Student: The target is a 2'-5' RNA ligase family protein from a Bacillota bacterium: MAEFFLGITLPDDINKEVEAWRRRFKAPKTPPHITLIPPFRWDLDERKLRKVLQETAIRHQVFELSCRGIGHFGRSVIFIDIEENQALFGLQRDLSGVLEHFGIKPERRRYHPHLTLATRLRGDKYDLYLEQLMGYNPKYSFDCRSVAVFTLVTANNLKQWQQVYALPLKE

The starting minibinder is: MKDYRDLTREELLRFLEDPQYAYDEGYEDLYYDVDHLFWAFFMKDYNVYVYINPRSGVITFRNDDFEVEYKF

Tutor: Every structure and outcome here is a computed prediction, with no laboratory measurement behind it.

Student: Round one changes the binder's loops with L30→F and R55→Y. L30 has no lasting contact, while R55 pairs with target E3 but sits near the positive K159.

Tutor: Predicted binding is stronger, making this the reference. Y55 hydrogen-bonds to E3 and lies against L152 and K159, while F30 grazes target R109. Relieving charge repulsion may help, though neither change is isolated.

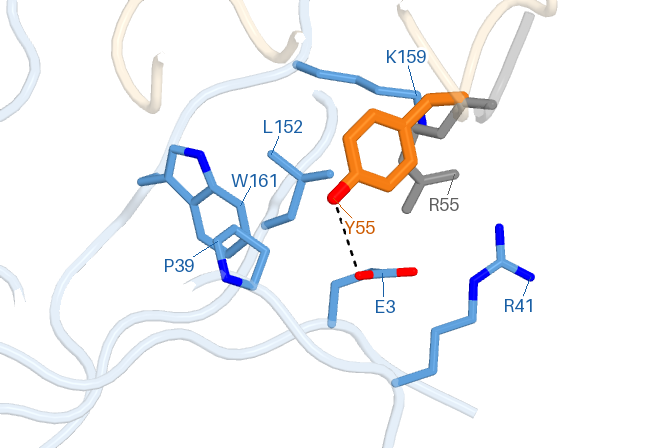
R55→Y near target E3, L152 and K159, with the old side chain gray, the new orange and target residues blue. Dashes in these pictures mark polar contacts in a single prediction; the text follows the consensus of the predictions, so the two can differ.

Student: What about F66→L, at a strand position that just brushes target R122?

Tutor: It scores level with the reference, which stays. Leucine brushes R122 too, so the ring seems to add little.

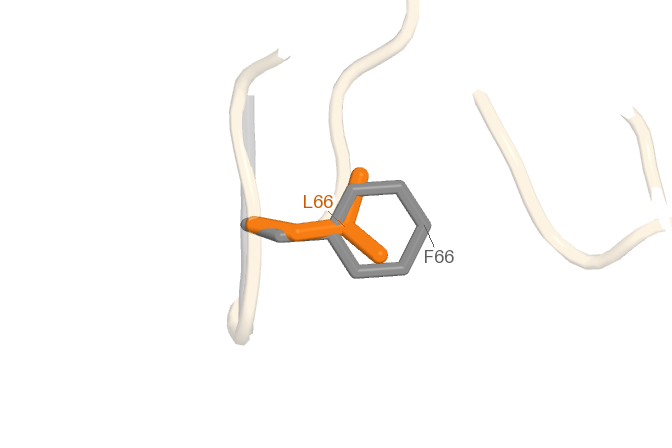
F66→L, with no target residue near enough to draw.

Student: Y55→L replaces the tyrosine touching target E3, L152 and K159.

Tutor: The predicted effect is neutral, so Y55 stays. Leucine retains only the L152 contact, suggesting that the bond to E3 is dispensable.

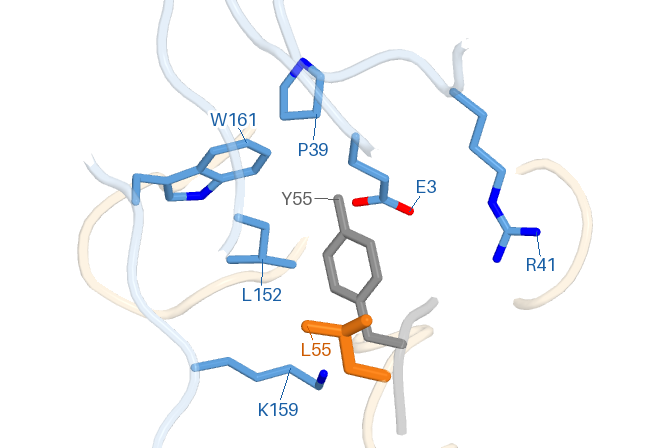
Y55→L near target E3, L152 and K159.

Student: Next come D18→Q and Y32→W. Loop residue D18 forms a salt bridge with target K105, and strand residue Y32 rests on P39.

Tutor: Predicted binding is weaker, and both are dropped. W32 reaches P38 as well as P39, but Q18 holds nothing steadily. Losing the charge pair may be the cost, though tryptophan could also contribute.

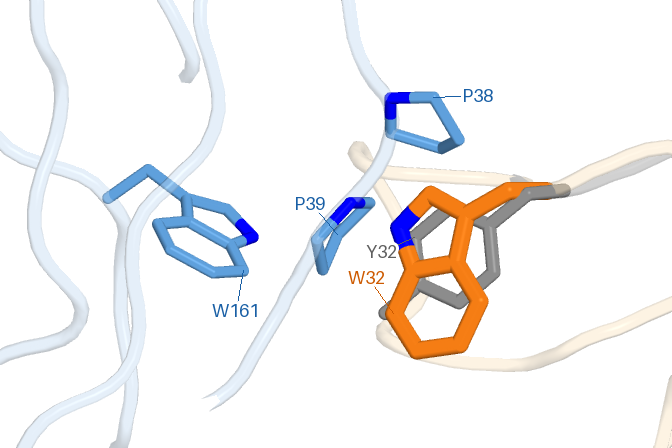
Y32→W beside target P38, P39 and W161.

Student: And V34→D? That loop valine nestles against target F5, H33 and W161.

Tutor: It scores above the reference and replaces it. D34 hydrogen-bonds to target T30, and neighboring binder D35 gains a salt bridge with K26. These polar links apparently outweigh the lost nonpolar contacts.

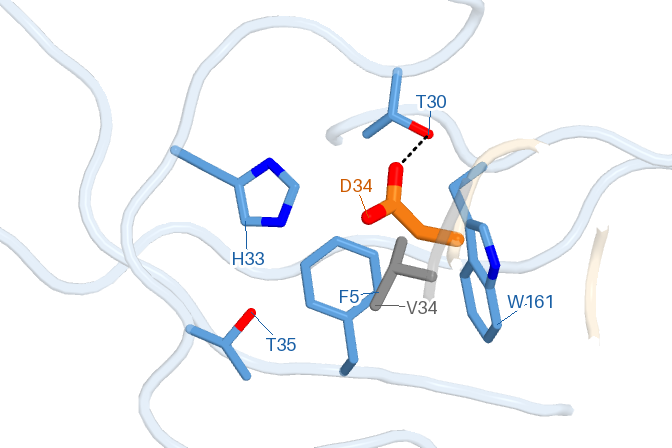
V34→D among target F5, T30, H33 and W161.

Student: A40→Q lengthens a strand residue with no regular target contact.

Tutor: The predicted effect is strongly negative, so alanine stays. Q40 hydrogen-bonds to target S76, but the D34 bond to T30, the D35 bridge to K26 and the Y31 bond to R120's backbone all disappear. The added bulk probably disturbs the fit.

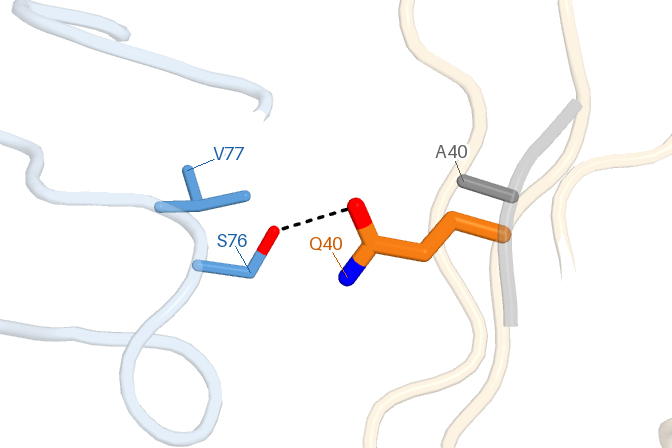
A40→Q near target S76 and V77.

Student: How about Y55→E with R62→D? Y55 touches target E3, L152 and K159. Strand residue R62 bonds to R120's backbone, despite the positive charges of R120 and R122.

Tutor: The pair scores far below the reference and is discarded. No reliable binding arrangement emerges. E55 might repel E3, and aspartate cannot donate arginine's hydrogen bond, but their effects cannot be separated.

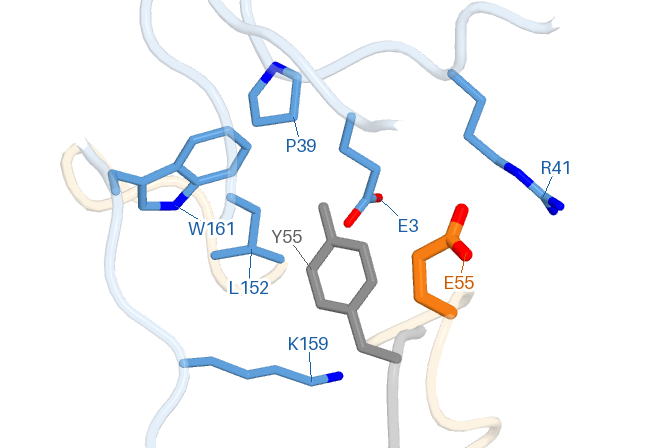
Y55→E near target E3, L152 and K159.

Student: Now Y23→F and Y31→E. Loop residue Y23 leans on target R108 and R109. Strand residue Y31 contacts F73, V77 and T119 and bonds to R120's backbone.

Tutor: Predicted binding is much weaker, so neither is kept. The binder's placement becomes uncertain. A charge beside nonpolar F73 and V77 is a plausible cause, although Y23 also loses its hydroxyl.

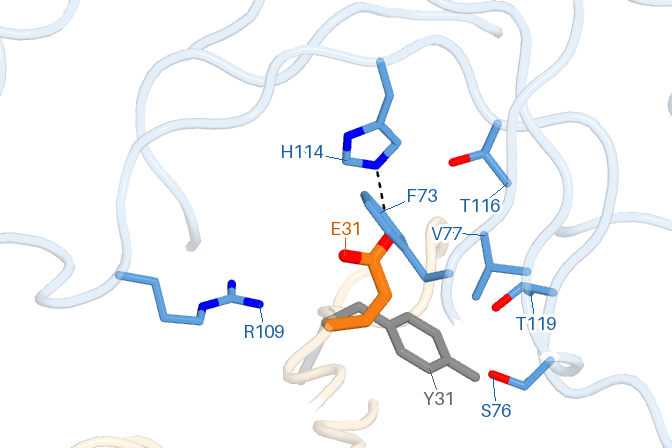
Y31→E near target F73, V77 and T119.

Student: What does Y31→P alone do to those same contacts?

Tutor: It falls far below the reference, which stands. The binder shifts, and P31 keeps only target F73. Proline lacks a backbone NH and likely distorts the strand.

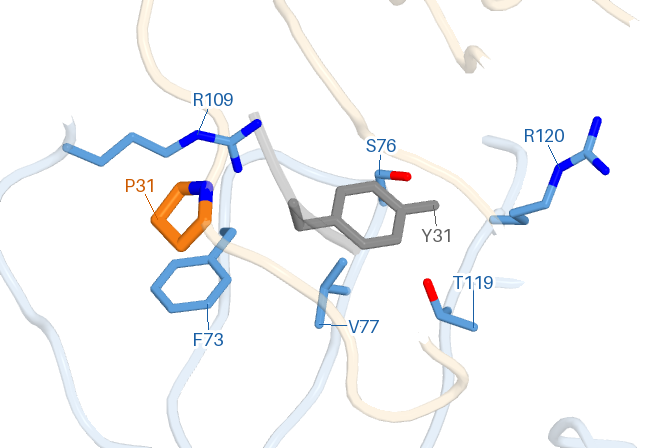
Y31→P near target F73, V77, T119 and R120.

Student: Take D24→E with F38→E. Loop residue D24 pairs with target R108, and strand residue F38 lies against R120.

Tutor: The predicted effect is positive, and both enter the reference. E24 bridges to K105 as well as R108, while E38 pairs with R120. Glutamate's charge and reach seem to suit these basic residues, though either change could supply the gain.

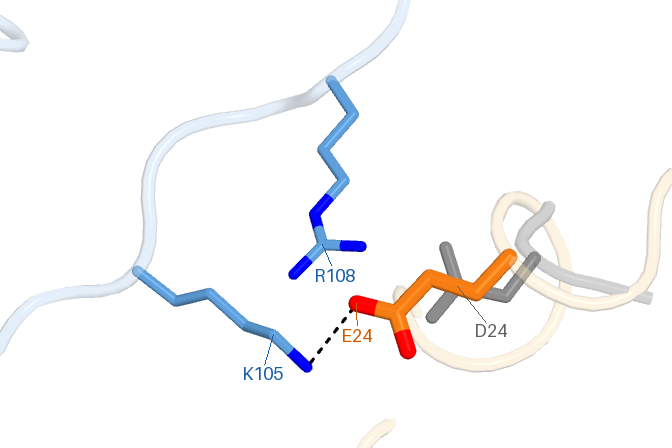
D24→E beside target K105 and R108.

Student: Y31→N swaps out the ring now touching target F73, V77 and T119.

Tutor: Predicted binding is about the same, and Y31 stays. N31 keeps just F73, while binder T60 and N63 gain bonds to R120 and R122. The ring seems replaceable, so the earlier losses may reflect charge and backbone shape.

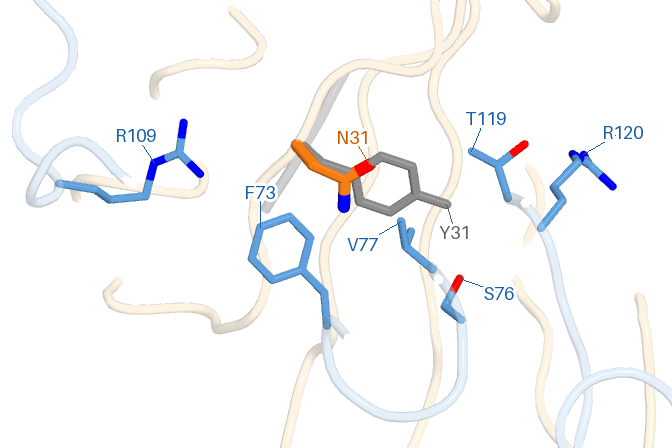
Y31→N near target F73, V77 and T119.

Student: And D64→Q, where the loop aspartate bonds to the backbone of target G123?

Tutor: It roughly ties with the reference and is not adopted. Q64 finds no lasting partner, suggesting that this bond matters little.

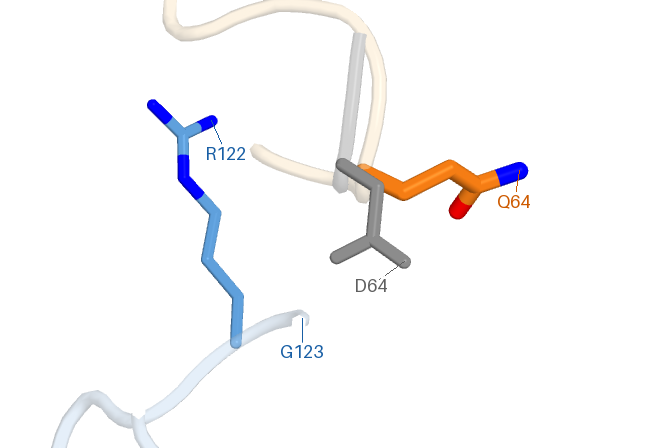
D64→Q near target R122 and G123.

Student: E38→P replaces the glutamate paired with target R120.

Tutor: The predicted effect is heavily negative, so E38 remains. No dependable complex is predicted. The salt bridge is impossible, but phenylalanine lacked it too, so proline probably also disrupts the strand.

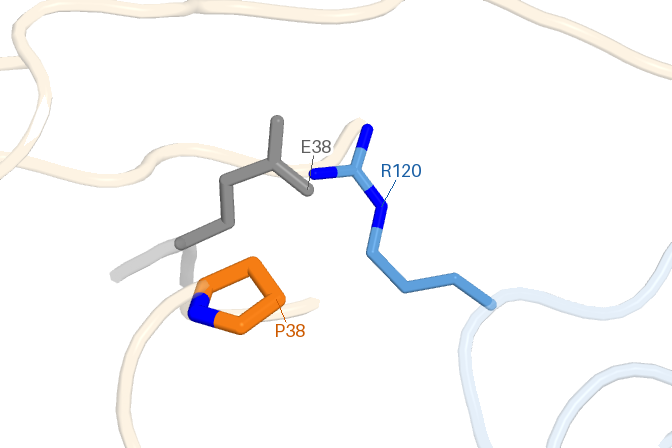
E38→P beside target R120.

Student: What of E24→L with Y27→E? E24 bridges to target K105 and R108, while loop residue Y27 has no consistent partner.

Tutor: This scores above the reference and takes its place. L24 loses steady contact, but E27 pairs with target R109. Binder Q20 gains hydrogen bonds to E107 and R109, and Y21 to K105's backbone. The loop may settle better overall, though neither change is tested alone.

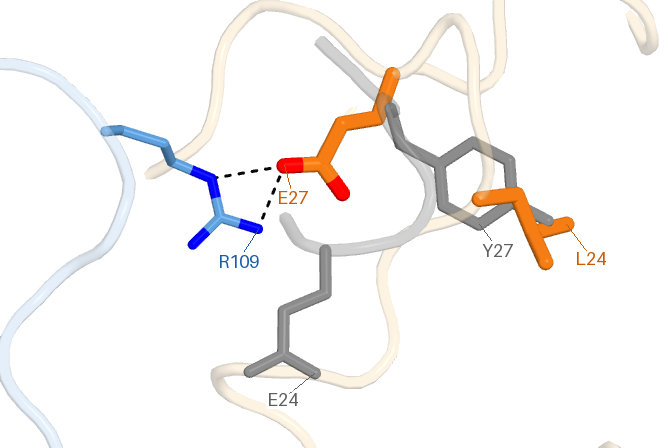
E24→L and Y27→E near target R109, with the old binder overlaid on the new pose.

Student: Then Y23→H and E27→T? Y23 now only skims target R108 and R109, and E27 has its R109 salt bridge.

Tutor: Predicted binding is essentially unchanged, so the reference holds. H23 makes no stable contact and T27 merely grazes R109. The contacts do not explain why losing that bridge costs so little.

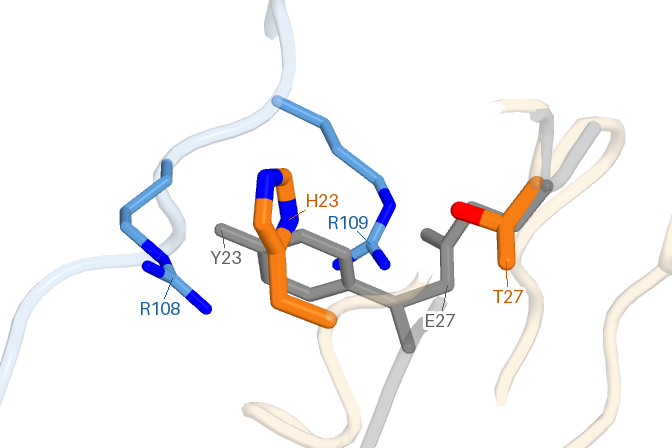
Y23→H and E27→T near target R108 and R109.

Student: Which design is best overall?

Tutor: The one from round fourteen, which scores far above the start. It carries D24→L, Y27→E, L30→F, V34→D, F38→E and R55→Y: MKDYRDLTREELLRFLEDPQYAYLEGEEDFYYDDDHLEWAFFMKDYNVYVYINPYSGVITFRNDDFEVEYKF

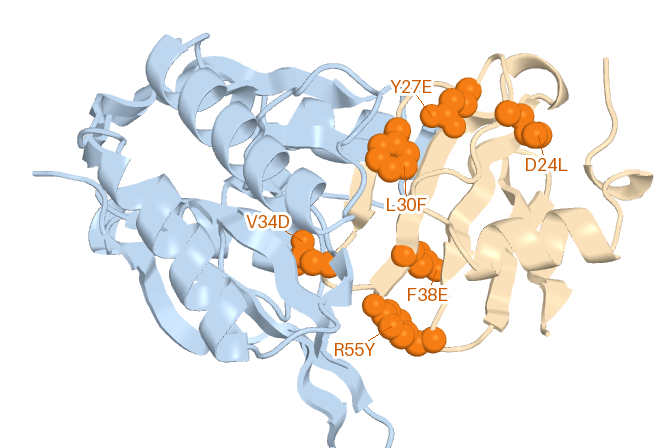
The final complex, target pale blue and binder pale orange, with changed side chains as orange spheres.

Student: So what does this target want from a binder?

Tutor: The predictions favor acidic side chains facing its basic residues: binder D18 at K105, D35 at K26, and E38 and E67 at R120. Individual bridges can be expendable, as those from positions 24 and 27 suggest.

In the middle of the interface, they favor aspartate over valine at binder 34, bonding to target T30, beside Y32 against P39 and D33 bonding to T119. Uncharged residues suit two other sites: tyrosine or asparagine at binder 31, by target F73, and tyrosine or leucine at 55, by L152.

They favor keeping binder 40 small and avoiding proline at strand positions 31 and 38. Acids at 31, 55 and 62, and giving up D18, also look risky, although each appears only in a paired change.